# Substitutions in an antibody Fv against a YdhG-like domain-containing protein

The target was a YdhG-like domain-containing protein: MAVKYQFLEEYLETLPINQREIVEELDRYVLNSSDKISFKFSYGLPFYEYIKNVCYINCKKNGVVNLGFWNGKFLKDIPGLEFEGRVMIKAFTYRILEDINEEVLVYSLHEALRLQDEMY

The starting Fv, with its heavy chain (HC) and light chain (LC) each numbered sequentially, was: VH: EVQLVQSGAEVKKPGESLKISCQAFGYTFTSYLIEWIRQMPGQGLEWIGLIYPEESLANYNENFKGQATLSADKSSSTAYLQWSSLKASDTAMYFCARGKNIDNEGDYFLYWGQGTMVTVSS VL: DVVMTQTPLSLPVTPGEPASISCTSGQSLSDDDDDNTLHWYLQKPGQSPKLLIYKVSNRFSGVPDRFSGSGSGTDFTLKISRVEAEDVGVYFCSQGLFTPATFGQGTKLEIK

This is the structural model for those sequences.
């Protein structure tokens, strides 16, 4: 499936309503973490870039929505942020809106941005 | 139709280096990871590592770190595996494969190259 | 590394008869709600491996329904209800839950 999205709205139209709601909420949190974050599509998925890739959203056929942190291996001791077969990336797993832990998510985004400021 | 075409078989001596190419057709090269697997004669399969072609970012099986080097050339839609200082035990069929998407979470290998046989003998 | 063990390693079968291959993982692949990342590949003589079954029991497109996969946790099985000549080759199981991905040793299916 070679789909070429340019805007998140196009991608959202491809999703079941439950995943769409989660993605919309995640997009809001990510963009609110810094006005320097830009949105792009990469690997056919929504990506968010600060200095480099910060995170991306992957909607799976089983209804799961993952928020993957590109350099997740450097994000220490964050509840629910797991490798799950990934090498450098750690992800949160959401099945319903209520799975979004705002406090943990906002902290993780802030730490991801802080790490880029240190590394680059 | 997705197709991965690898460079031809090579015969090497211990201590020499190797560079195998894997050219992608039928899809947007930068939209999927390229992974490398080798198969030793009469043996199972070993995962070598993967590359994120858009970022040219490689991740390796720890057993091959320092020996294998993965790279990608977006302009030619080609991924490369380099192997330094070959040993006889590196004799194997080397495959490139394309996974599902960027997550290597439980990924299965859907499309495989035809393989490149590398023989290392004195 | 998670060791994947296949039995048998050699499987001669009379055409039309069933065949069964066992794959055992050194660690459980059933973790929470996630689908098990246990996959089966067939490598026909002179060819590259090809995906046969993904996530335990899902047949890949074009795979005949005589192939079925089952199992959970550490124990998985590939069954062929009625072996045909085109089924000859080496069957590999693999896991992708733990890094690095690892494969079983292979089971060579042959026609007697």

All structures and binding effects described here were predicted by computation, and none was measured.

## 1. HC N59D + LC T99S

With HC N59D + LC T99S, the candidate was expected to be a much weaker binder than the starting design, which remained the reference. Both original residues, in CDR-H2 and CDR-L3 respectively, rested against target V87. The substitutions put a charge beside that valine and removed a methyl group, either of which might disfavor a nonpolar contact. The new complex could not be modelled reliably.

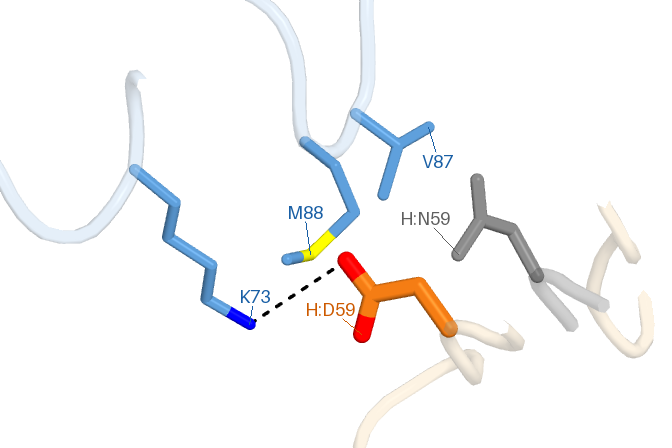
HC N59D is shown near target K73, V87 and M88, with the old side chain gray, the new one orange and target residues blue. These views use one predicted model apiece and draw its polar contacts as dashes; the discussion ignores those that don't recur across predictions.

## 2. HC S31P + HC D103S

HC S31P + HC D103S was expected to reduce affinity sharply and was discarded. HC S31 only grazed target Y43, whereas HC D103, in CDR-H3, hydrogen-bonded to target Y56 and N58 and formed a salt bridge with R86. Serine lacks aspartate's charge and reach, a plausible cause, although proline might also have distorted CDR-H1. No dependable structure emerged to distinguish these possibilities.

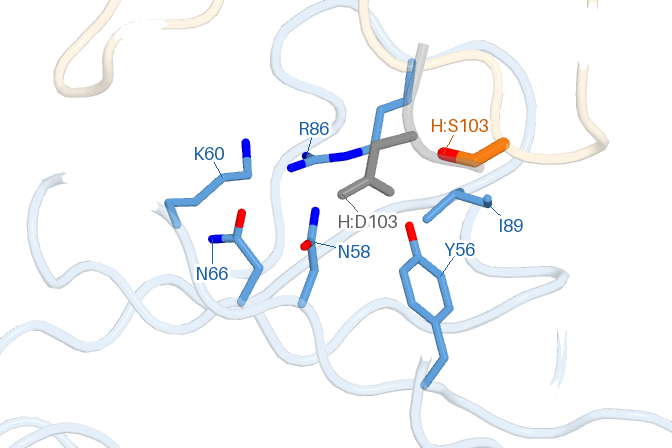
HC D103S is drawn among target Y56, N58, K60 and R86.

## 3. HC P53F + LC T99S

A far weaker binder was expected from HC P53F + LC T99S, so the reference stood. HC P53 had lain against target Y43, and LC T99 against target V87, but their replacements could not be placed with certainty. Phenylalanine may have crowded the site or loosened a CDR-H2 turn held by proline. The serine, shared with candidate 1, was also suspect.

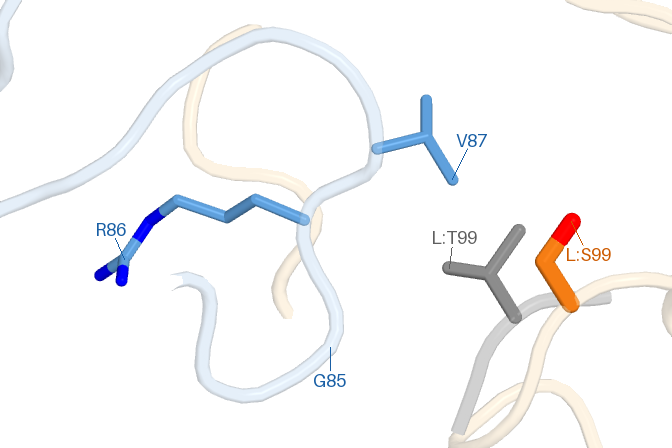
LC T99S is shown beside target G85, R86 and V87.

## 4. HC Y32W + HC L33R

The CDR-H1 pair HC Y32W + HC L33R was expected to reduce affinity and was not kept. HC L33 had packed against target Y43, which HC Y32 merely brushed. The candidate's binding geometry was uncertain, but a charged arginine may have been a poor substitute for leucine beside that ring, and tryptophan may have needed more room.

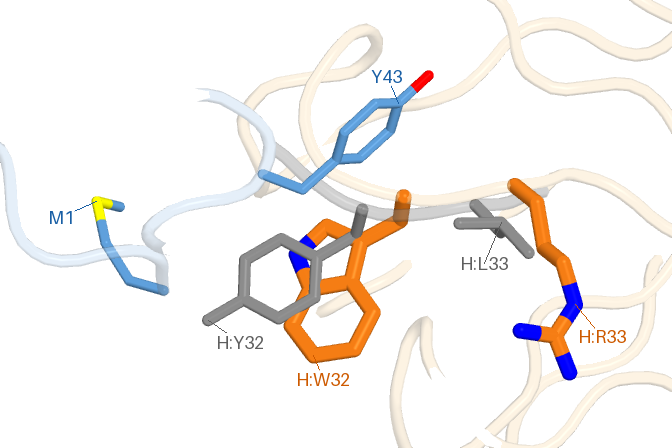
HC Y32W + HC L33R is shown with target M1 and Y43.

## 5. LC D32L + LC D33N

The candidate carrying LC D32L + LC D33N in CDR-L1 was expected to be a stronger binder and became the reference. LC D32 had sat near the similarly charged target E84. Leucine instead packed against target E82 and E84, with a backbone hydrogen bond to the latter. LC N33 gave up the aspartate's salt bridge to target R95.

Elsewhere, HC N59 gained a hydrogen bond to target K73, HC E105 traded its salt bridge with target K60 for contacts with V87, and HC Y52 left target I89. Removing negative charge near an acidic loop plausibly helped, but neither substitution could be credited alone.

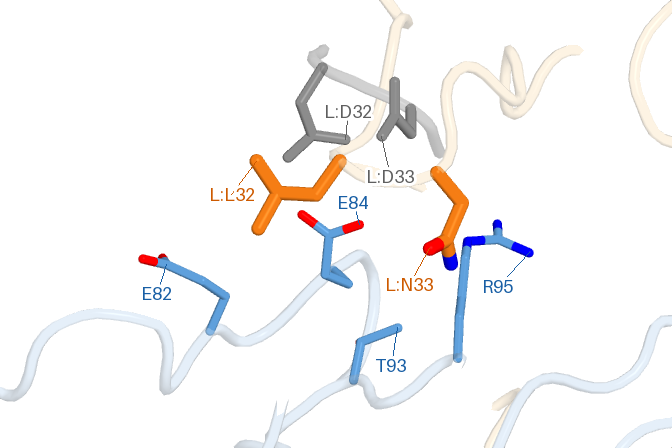
LC D32L + LC D33N is shown near target E82, E84 and R95, with the old binder laid onto the new pose.

## 6. HC D103Y + LC L97W

HC D103Y + LC L97W was expected to reduce affinity greatly, leaving candidate 5 as the reference. There, HC D103 bonded to target Y56, N58 and R86, while LC L97 touched target E84 and shared a backbone hydrogen bond with G85. No convincing arrangement was found for the larger aromatics. Loss of the carboxylate, perhaps with crowding, was a likely explanation.

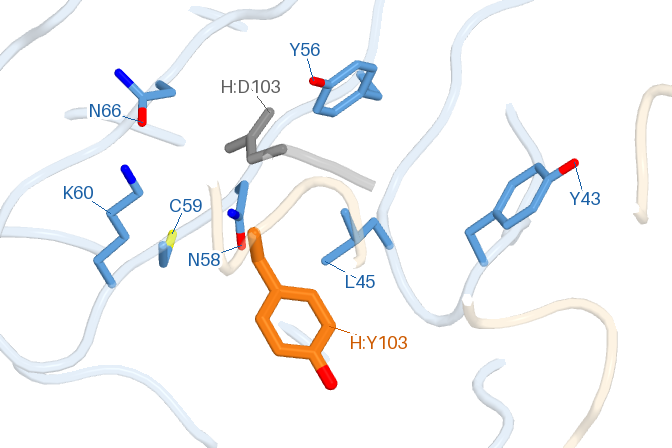
HC D103Y is laid onto the earlier design's pose, near target Y56, N58 and K60.

## 7. HC F109I + LC L32D

Affinity was expected to stay about the same with HC F109I + LC L32D, and the reference was retained. Neither residue at HC 109 touched the target steadily. Restoring LC D32 removed the leucine's contacts and returned a negative charge beside target E84, while HC E105 regained its salt bridge to target K60. The even outcome suggested that leucine alone did not explain candidate 5, unless HC F109I offset its loss.

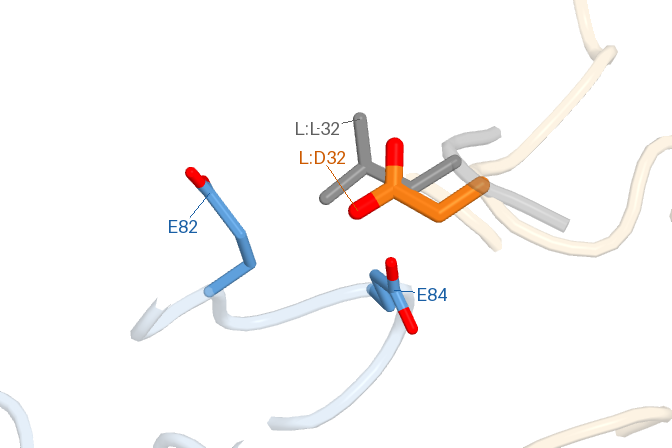
LC L32D is drawn beside target E82 and E84.

## 8. HC Y52F + HC N59K

Combining HC Y52F + HC N59K gave a candidate expected to be a much weaker binder, and it was set aside. HC F52 still met target W70 and M88 but no longer Y43. HC K59 stayed against target V87 but lost the hydrogen bond to K73. The binder also shifted, costing HC P53 its packing and HC E54 its backbone hydrogen bond with target Y43. Repulsion between the two lysines may have contributed, as may the missing hydroxyl.

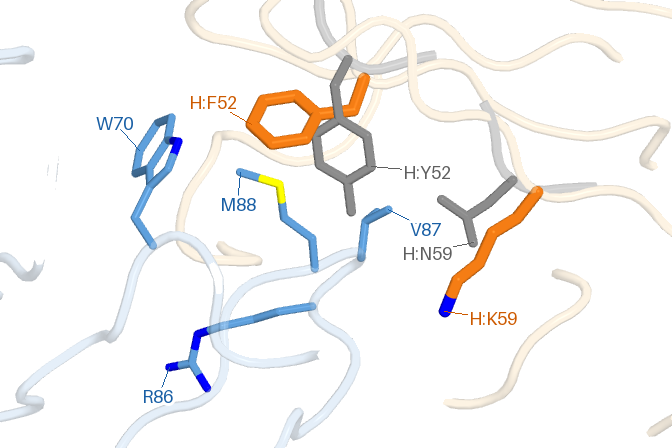
HC Y52F + HC N59K is shown near target W70, V87 and M88, with the old binder laid onto the new pose.

## 9. HC D103N + HC E105L

In CDR-H3, HC D103N + HC E105L was expected to reduce affinity severely, and neither substitution was adopted. In the reference, HC D103 paired with target R86, and HC E105 hydrogen-bonded to the backbone of target V87, M88 and I89. Asparagine cannot form a salt bridge, and a leucine side chain cannot hydrogen-bond. Those losses probably mattered, although the new contacts remained unresolved.

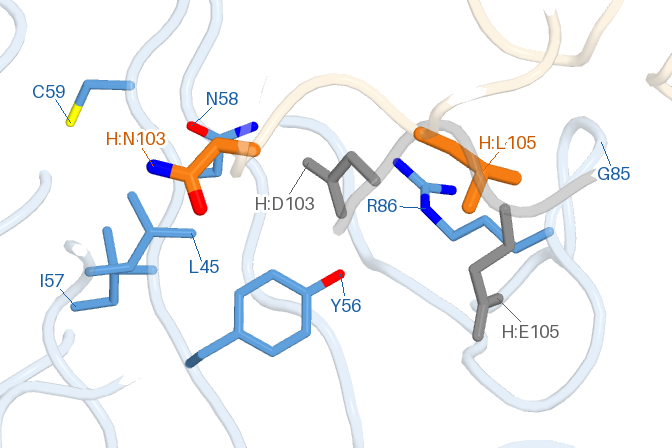
HC D103N + HC E105L is laid onto the earlier design's pose, with target Y56, N58, G85 and R86.

## 10. HC Y52F + HC D103A

The HC Y52F + HC D103A candidate was expected to be a far weaker binder and was dropped. HC Y52 had nestled against target Y43, W70 and M88, and alanine offered nothing to replace the polar bonds of HC D103. No trustworthy complex was obtained. Both positions had figured in earlier losses, so either could have been responsible.

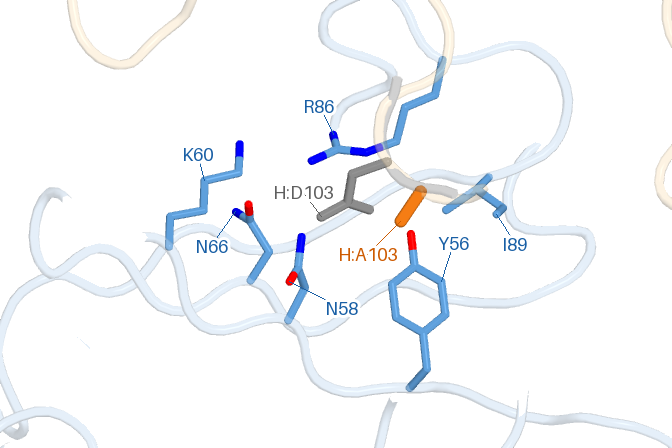
HC D103A is laid onto the earlier design's pose, among target Y56, N58, K60 and R86.

## 11. HC S31F + LC L97Y

HC S31F + LC L97Y was expected to enhance affinity, and both substitutions entered the reference. Where serine had scarcely reached target Y43, HC F31 packed against target A2, K4, Y43 and G44. LC Y97 kept contact with target E84 but lost the backbone bond to G85, and LC L32 lost its contacts with target E84. The added surface covered by phenylalanine seemed the likelier benefit, though it was not tested separately.

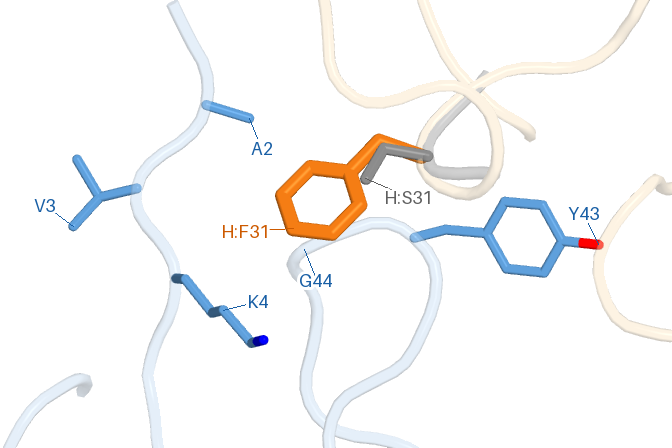
HC S31F is shown with target A2, V3, K4, Y43 and G44.

## 12. HC Y52F + HC A58T

With HC Y52F + HC A58T, a much weaker binder was expected, so candidate 11 remained the reference. HC Y52 had contacted target Y43, W70 and M88, whereas HC A58 had no lasting contact. The candidate could not be positioned reliably. Another loss involving HC Y52F pointed to the tyrosine hydroxyl, but the contacts did not reveal its role.

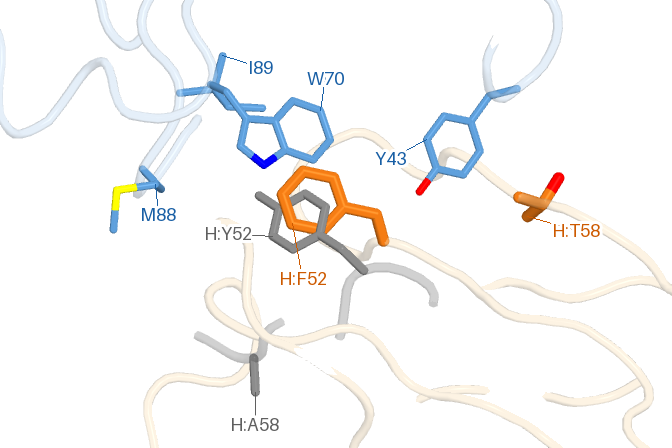
HC Y52F + HC A58T is drawn with target Y43, W70, M88 and I89.

## 13. HC N104F + LC D34G

A stronger binder was expected from HC N104F + LC D34G, which became the reference. Neither position made steady target contact before or after. Elsewhere, HC Y52 gained packing with target I89, HC N59 with target M88, and LC L32 with target E82. Meanwhile HC N59 lost its bond to target K73, and HC E105 its contacts with target I89. The loops may have settled differently, but these exchanges did not clearly explain the gain.

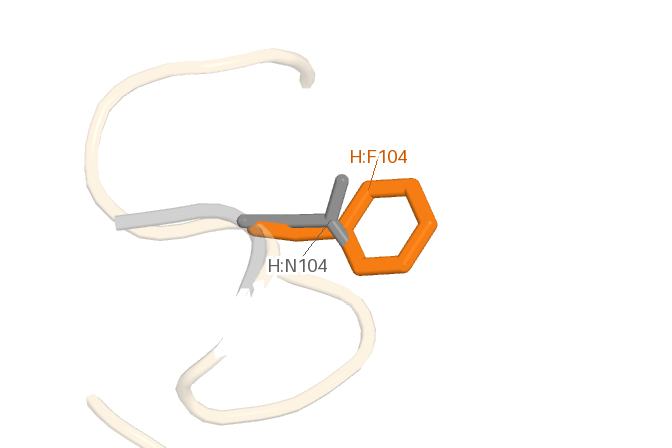
HC N104F is shown with no target residue close enough to be drawn.

## 14. HC Y32F + LC N33Q

HC Y32F + LC N33Q was expected to leave affinity essentially unchanged and was not carried forward. Either ring at HC 32 only skimmed target Y43. LC N33 by now hydrogen-bonded to target R95, and glutamine preserved that bond, consistent with their shared amide group.

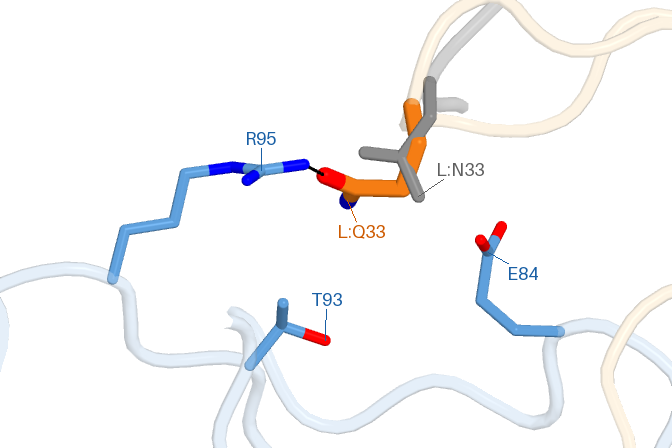
LC N33Q is drawn near target E84, T93 and R95.

## The final design and the target's preferences

Candidate 13 was the best overall and was expected to be a much stronger binder than the starting design. It carried HC S31F + HC N104F + LC D32L + LC D33N + LC D34G + LC L97Y.

Its sequence was: VH: EVQLVQSGAEVKKPGESLKISCQAFGYTFTFYLIEWIRQMPGQGLEWIGLIYPEESLANYNENFKGQATLSADKSSSTAYLQWSSLKASDTAMYFCARGKNIDFEGDYFLYWGQGTMVTVSS VL: DVVMTQTPLSLPVTPGEPASISCTSGQSLSDLNGDNTLHWYLQKPGQSPKLLIYKVSNRFSGVPDRFSGSGSGTDFTLKISRVEAEDVGVYFCSQGYFTPATFGQGTKLEIK

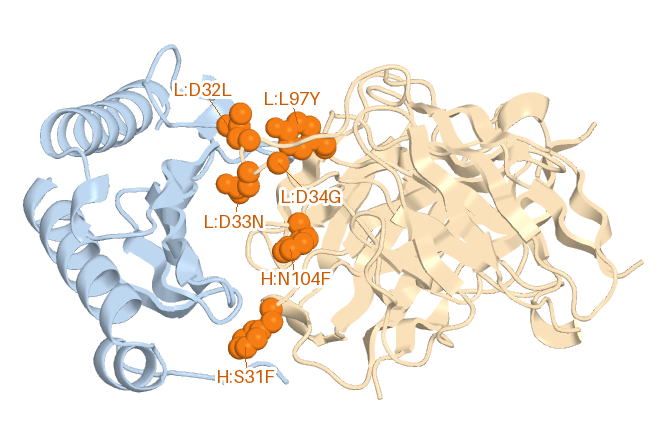
The whole final complex is shown with the target pale blue, the binder pale orange and side chains that differ from the start as orange spheres.

The predictions favored aromatic and nonpolar packing around target Y43, W70 and M88, supplied by HC F31, Y52, P53, L57 and I102. They also favored an acidic CDR-H3, with HC D103 engaging target Y56, N58, K60 and R86, and HC E105 bonding to the target backbone at V87 and M88. Neutral residues suited the surroundings of target V87 (HC N59 and LC T99) and the region of target E82, E84 and R95 (LC L32, Y97 and an amide at 33). HC F104 and LC G34 were favored together, apparently indirectly.

The predictions argued most consistently against replacing HC D103 or removing the hydroxyl of HC Y52. Candidates with a charge at HC 33 or 59, phenylalanine at HC 53 or serine at LC 99 also fared poorly. Because substitutions always came in pairs, each single-position preference remained an inference.